Minibinder edits against a grass glutathione S-transferase

Target, a glutathione S-transferase from Poaceae (possibly one domain of the protein): MAGGGDDELKLLGAWASPFVLRVKLALSFKGLSYENVEEDLSGSKSELLLESNPVHKKVPVLLHNGKPVCESQIIVQYIDEAFAGTGGPSLLPADPHQRAVARFWGAYIDDKLLASWLQSARAKTQEEKADALKQALAAAENLEAAFTEISEGKPFFGGDSVGYLDVTLGALVAWVHAAEKLNGMRIFDATRTPRLSAFVERFGALGAAKAVLPDVDGLVEYAKQRQADAAAAASDS

Starting design, a 74-residue minibinder: MNLDDYDLEEVELLLVAFVMDGPDDEDAELARKFRRYLAERYGDPEEAIRDILEDRGLVEEAIEAALEFVRRHR

Predicted structure:
């Protein structure tokens, strides 16, 4: 679909980043065209990236007519506001209280679920890993309860259609599958988090999501390479 | 690691972490500690391992590999 008028959208990203994927999903559900710029974060960061996000020097960065917007959830909200009334439905609800609730759970996904889940993969001791897993599983259960309350029996956090929280969490779907292949664990399982387990399958099957989400086997290989690189670095010490 | 320093939920999560790491022969003594700990509390340690791992979201392939490892290092 069209991005409206003469709007130029350029996304500085990295293909495996769930934060970049969140922005790509928002653009896809809004039917917006953009130029994707793949950054090589393993080496020197590009001059464009350093100029566009000098404070954090991280992807994603959305350049809208050359003006940068940084931070994945901020970018998703910006897309929703700046392109309101284009081809796709609103991601955030109009009601101020519902918007606040959506932002709360959006922050919770990053601050509790993703942070602890990443720590479980990075932790060096069994005790640290077990503690991180405890936190990640507790966060998953809290998100299951939130899904139950907010969706009110409908397929998505957004109800009958994809909303802000569905995009925020759905960016993890390919990594949910990749992690299962890497270590045998489902962060959202049919027993404790049945609705989110079903959400993972439902969201991943959407055409707009399939257009963006990366190949799971590619993510598995990416993760194995990062693990090998970390092991090599530890040996050099 | 002394498993008696932890409550049951903590030991269950330590077991999950242990399996997710893909244990090798250097981990045999810890595997025996899990087996002994679970035998004392559940009776059948292999069934306990299966139930714990399944409840915490591990897939059947990972559970079977863990059980085979535990059997090998009795």
């Amino acid at each position: 679909m069209a991005g409206g008028g003469d709007d130029e959208l350029k996304l500085l990203g990295a293909w495996a980043s769930p934060f970049v994927l969140r922005v790509k999903l928002a653009l896809s559900f809004k039917g917006l065209s953009y130029e994707n710029v793949e950054e090589d974060l393993s080496g020197s960061k590009s001059e464009l990236l350093l100029e566009s996000n000098p404070v954090h020097k991280k992807v994603p960065v959305l350049l809208h007519n050359g003006k940068p917007v940084c931070e994945s959830q901020i970018i998703v909200q910006y897309i929703d506001e700046a392109f309101a009334g284009t081809g796709g439905p609103s991601l955030l609800p109009a009601d101020p209280h519902q918007r606040a609730v959506a932002r709360f759970w959006g922050a919770y996904i990053d601050d509790k679920l993703l942070a602890s889940w990443l720590q479980s993969a990075r932790a060096k001791t069994q005790e640290e890993k077990a503690d991180a897993l405890k936190q990640a599983l507790a966060a998953a259960e809290n998100l299951e309860a939130a899904f139950t309350e907010i969706s009110e029996g409908k397929p998505f956090f957004g109800g009958d259609s994809v909303g802000y929280l569905d995009v925020t969490l759905g960016a993890l779907v390919a990594w949910v599958h990749a992690a299962e292949k890497l270590n045998g664990m489902r962060i959202f399982d049919a027993t404790r988090t049945p609705r989110l387990s079903a959400f993972v399958e439902r969201f991943g099957a959407l055409g707009a999501a399939k257009a963006v989400l990366p190949d799971v086997d590619g993510l598995v290989e990416y993760a194995k390479q990062r693990q090998a690189d970390a092991a090599a670095a530890a040996s050099d010490s | 690691m002394n498993l008696d320093d932890y409550d049951l939920e903590e030991v269950e999560l330590l077991l999950v972490a242990f399996v997710m790491d893909g244990p090798d022969d250097e981990d045999a003594e810890l595997a025996r500690k899990f087996r002994r700990y679970l035998a004392e509390r559940y009776g059948d340690p292999e069934e306990a391992i299966r139930d714990i791992l399944e409840d915490r979201g591990l897939v059947e392939e990972a559970i079977e590999a863990a059980l085979e490892f535990v059997r090998r290092h009795r």

The site combined a helical stretch of the target, including Q126, E127, K129, A130, L133, K134 and L137, with a neighbouring region running from E180 through the G184, M185 and R186 loop to R192. The binder's first helix lay along the helical stretch, and the loop between its third and fourth helices met the target's loop. Residues numbered above 100 belong to the target throughout, and the others to the binder. All structures and binding effects here were computed, not measured, and may be mistaken.

After M20->G, D55->G, R56->E and G57->I, the binder showed a large predicted loss in affinity relative to the starting design, which served as the running best. M20, in the first helix, had rested against target L133, N183 and M185, and loop residue G57 had made a backbone hydrogen bond with R186. D55 and R56, in the third helix, had only grazed the target. The variant could not be placed reliably. Glycine at 20 removed a hydrophobic side chain and isoleucine at 57 may have strained the loop, but neither was tested alone.

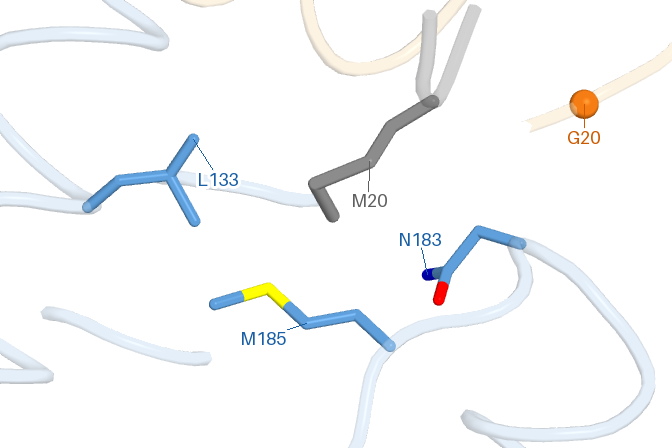
M20->G laid onto the starting pose near L133, N183 and M185, with the old side chain gray, the new one orange and target residues blue. The close-ups each come from a single predicted structure, whose polar contacts are dashed; the text goes by what most predictions agree on, which may be fewer bonds.

With L13->T and R56->K, the binder was predicted to underperform the running best. L13, in the first helix, had leaned on target K134, while R56 had sat at the fringe of L137, M185 and R192. No dependable pose emerged. Lysine kept the charge at 56, so the likelier cause was threonine, which is shorter, more polar and less suited to a helix than leucine.

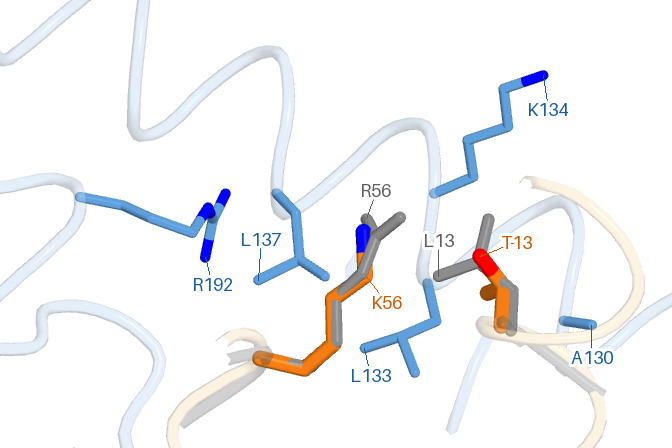
L13->T and R56->K with target A130, L133, K134, L137 and R192.

Together, E9->M, L13->Q, L14->Q and D55->R greatly weakened modelled binding. L14 had lain across target Q126, E127 and A130, next to L13 on K134, whereas E9 and D55 had made only glancing contact. The variant's position on the target was uncertain. Two adjacent glutamines plausibly spoiled the first helix's hydrophobic face, although the four edits could not be separated.

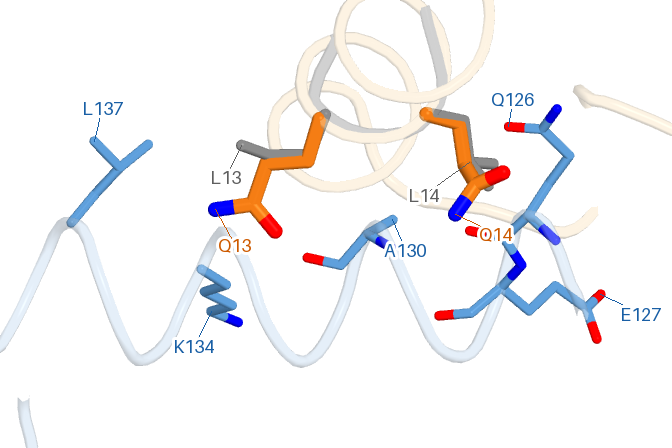
L13->Q and L14->Q laid onto the starting pose beside target Q126, E127, A130, K134 and L137.

On this prediction, L14->P, F18->Y, D55->H and R56->G made binding much weaker. The first helix had held target Q126 through both the L14 side chain and a backbone hydrogen bond involving F18. The new complex was too uncertain to read. Proline lacks the amide hydrogen that a helix needs, so it may have distorted this segment as well as removing the leucine.

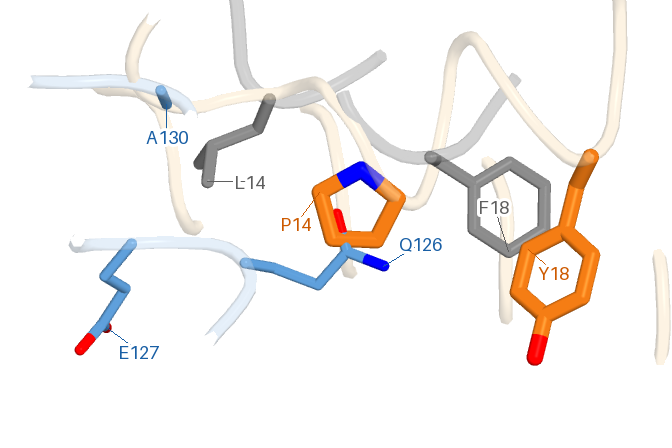
L14->P and F18->Y laid onto the starting pose near target Q126, E127 and A130.

For the L58->E and A62->P variant, the computed verdict was strongly detrimental. Loop residue L58 had touched target M185, and A62, in the fourth helix, had sat against G184. The model found no convincing arrangement for the variant. A charge beside a methionine and a proline within a helix were both plausible liabilities.

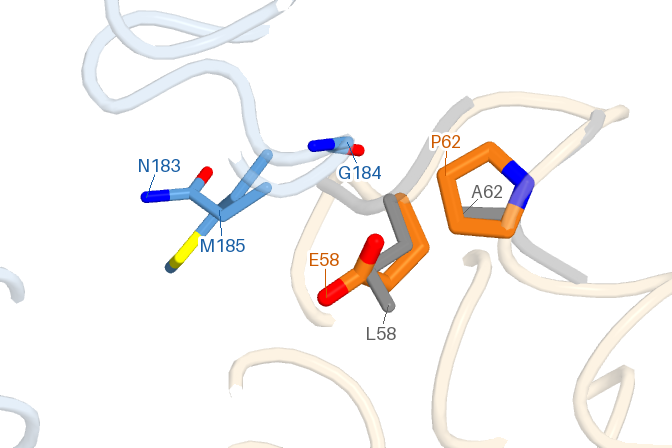
L58->E and A62->P laid onto the starting pose beside target N183, G184 and M185.

Introducing M20->Q and G57->I gave a steep decline in predicted binding. Again there was no trustworthy pose. Glutamine is close to methionine in length but polar, a poorer match for target L133 and M185. Glycine may have allowed the loop geometry needed to bond with R186. Since these positions had now changed together twice, either could have been responsible.

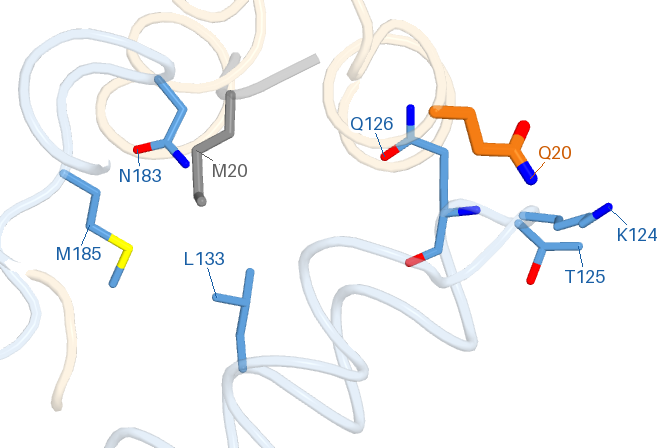
M20->Q laid onto the starting pose, with target residues including L133, N183 and M185.

After L58->M, the binder showed a predicted gain in affinity over the running best. Leucine had contacted target M185, and methionine kept that contact while also reaching G184. Its flexible, unbranched side chain probably fitted the target's loop more closely while staying hydrophobic. The edit was carried forward.

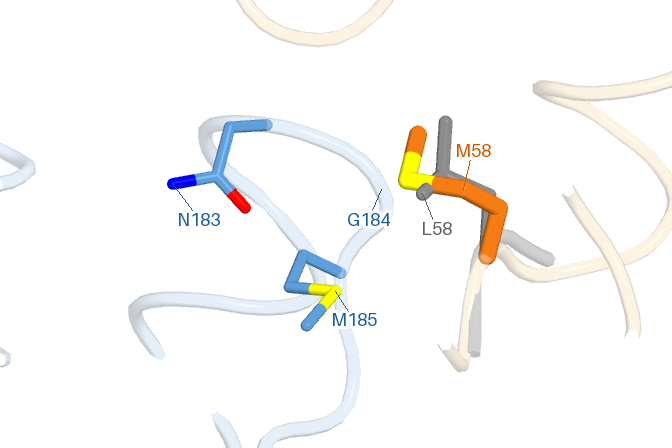
L58->M beside target N183, G184 and M185.

With E9->D and A62->G, the binder was predicted to fall far short of the running best. In that design E9, in the first helix, formed a salt bridge with target K134, and A62 met G184. The variant had no reliable placement. Aspartate may have been too short for the bridge, while glycine removed the contacting methyl group and could have loosened the fourth helix.

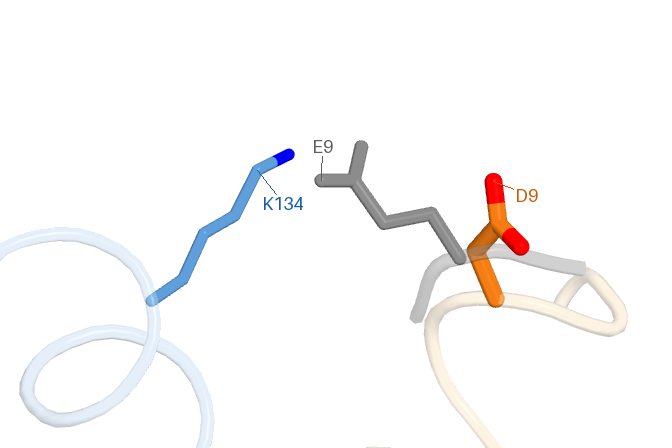
E9->D near target K134.

The pair L13->M and F18->L weakened modelled binding. Methionine at 13 added target L133 and L137 to the leucine's A130 and K134 contacts, and A17 gained A130. However, position 18 lost the backbone hydrogen bond and only brushed Q126, and M1 also left Q126. The losses around Q126 may have outweighed the wider hydrophobic contact, though neither edit was isolated.

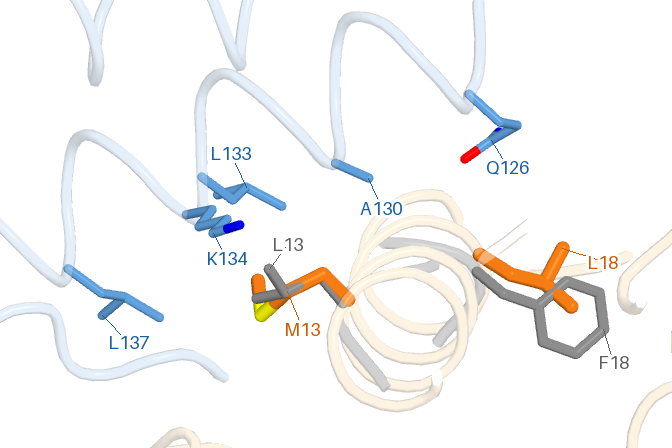
L13->M and F18->L with target Q126, A130, L133, K134 and L137.

On this prediction, D21->S and R56->Y made binding stronger. Serine, in the first helix, gave up the aspartate's hydrogen bond to target Q126 and salt bridge with K129, keeping only faint contact. At 56, arginine had sat near the like-charged R192, whereas tyrosine settled against L137 and formed a backbone hydrogen bond with R192. A17 also gained A130. Trading repulsion for hydrophobic contact seemed the likelier source of the gain, but the edits were tested only as a pair. Both were kept.

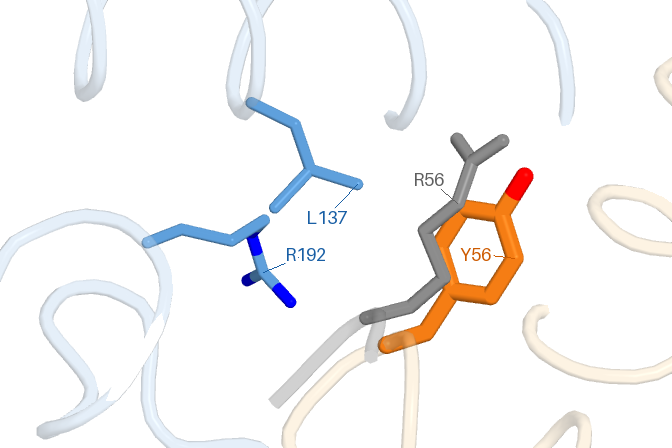
R56->Y with target L137 and R192.

For the M1->Y and L14->V variant, the computed verdict was heavily detrimental. At the binder's N-terminus, tyrosine exchanged methionine's contact with target E127 for one with Q126, including a hydrogen bond to its backbone. Valine at 14 retained A130 but no longer reached Q126 or E127, and A62 lost G184. The shorter, beta-branched side chain may have unsettled the first helix enough to shift the whole binder.

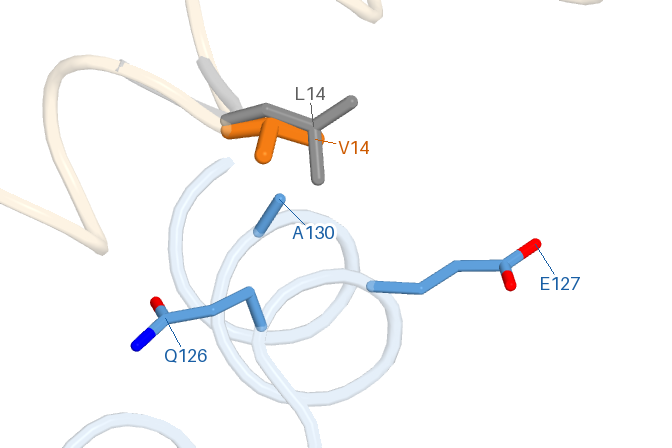
L14->V beside target Q126, E127 and A130.

Introducing D55->R gave an improvement in predicted binding. In the running best, D55 had a backbone hydrogen bond with target R192, which the arginine only grazed, so the contacts did not explain the gain. One possibility was that it offset some of this acidic binder's negative charge. The edit was kept, and its result suggested that it had not driven the loss in the earlier four-edit variant containing it.

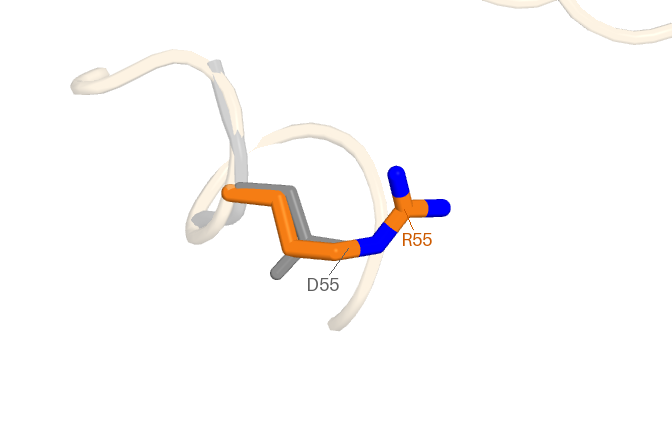
D55->R, with no target residue near enough to be drawn.

After E9->S and M58->L, the binder showed a predicted loss in affinity relative to the running best. E9 had by then only skimmed target K134, and serine made no lasting contact. Leucine at 58 kept M185 but lost G184. This mirrored the earlier single edit and supported methionine there, although the serine may have contributed.

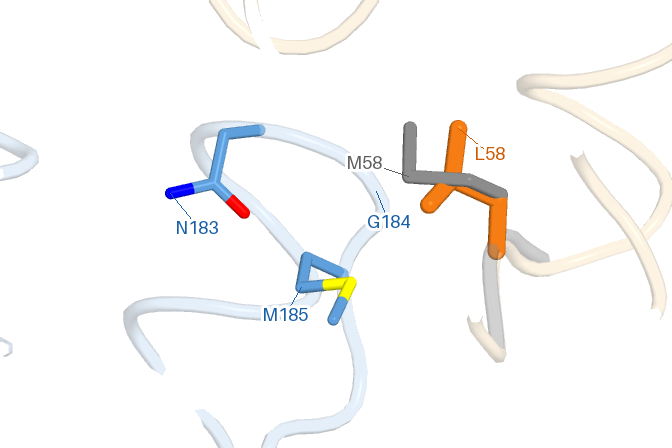
M58->L beside target N183, G184 and M185.

With V59->T, the binder was predicted to perform about like the running best. Both side chains at this loop position contacted target E180, G184 and R186, and the backbone hydrogen bond with G184 persisted. Threonine has nearly the shape of valine, and these polar surroundings apparently tolerated its hydroxyl. Valine was retained.

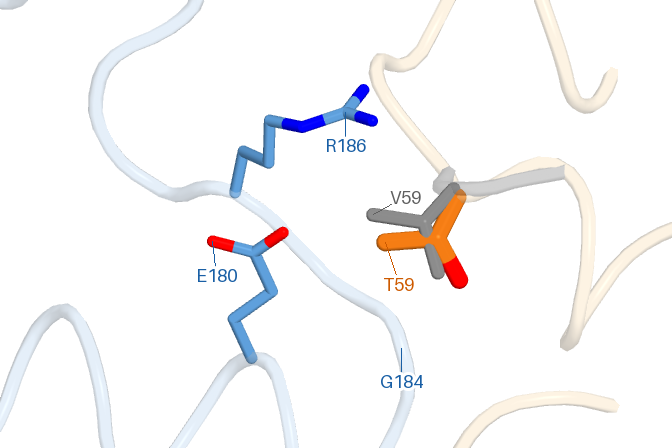
V59->T with target E180, G184 and R186.

Together, Y6->K, D7->T, L8->P and L30->Q strengthened modelled binding. Y6, in the N-terminal loop, had by then only brushed target E127, as had L30, in the second helix, with Q126. D7 and L8 had no stable target contact, and neither did any of the new residues. The contacts therefore offered no explanation, though proline at the start of the first helix, where it is often tolerated, may have helped the fold. All four were kept.

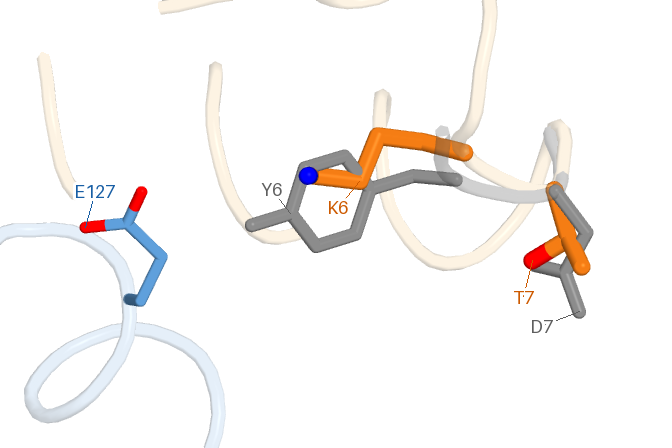
Y6->K and D7->T near target E127.

That variant was the overall best, carrying Y6->K, D7->T, L8->P, D21->S, L30->Q, D55->R, R56->Y and L58->M. It was predicted to bind far better than the start, with a confidently modelled interface in which S21 hydrogen-bonded to target Q126.

Final design: MNLDDKTPEEVELLLVAFVMSGPDDEDAEQARKFRRYLAERYGDPEEAIRDILERYGMVEEAIEAALEFVRRHR

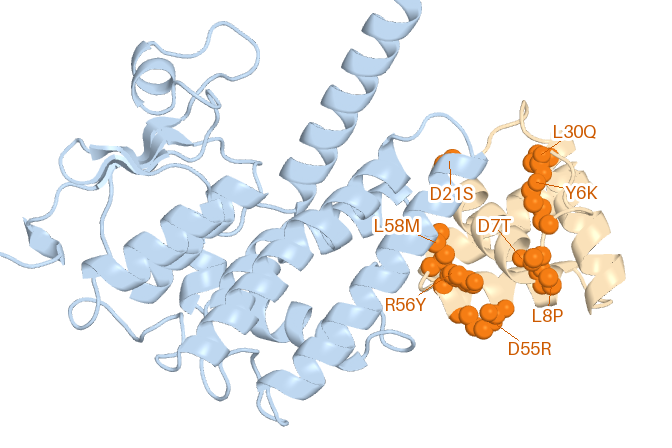
The final complex, with the target pale blue, the binder pale orange and side chains differing from the start as orange spheres.

Against this target, the predictions favored a hydrophobic first helix, with L13, L14, V16, A17 and M20 covering the target's surface from Q126 to K134 and M20 also reaching M185. They favored keeping F18 and its backbone bond to Q126, while the salt bridge from position 21 appeared dispensable. At the other patch, they favored arginine at 55, tyrosine at 56 against L137, methionine at 58 against G184 and M185, and alanine at 62. G57 and valine or threonine at 59 supplied backbone bonds to R186 and G184. The changes to avoid were polar or shortened side chains at 13, 14 and 20, proline at 14 or 62, glycine at 62, bulk at 57 and a negative charge at 58, though each of these warnings came from variants with several edits.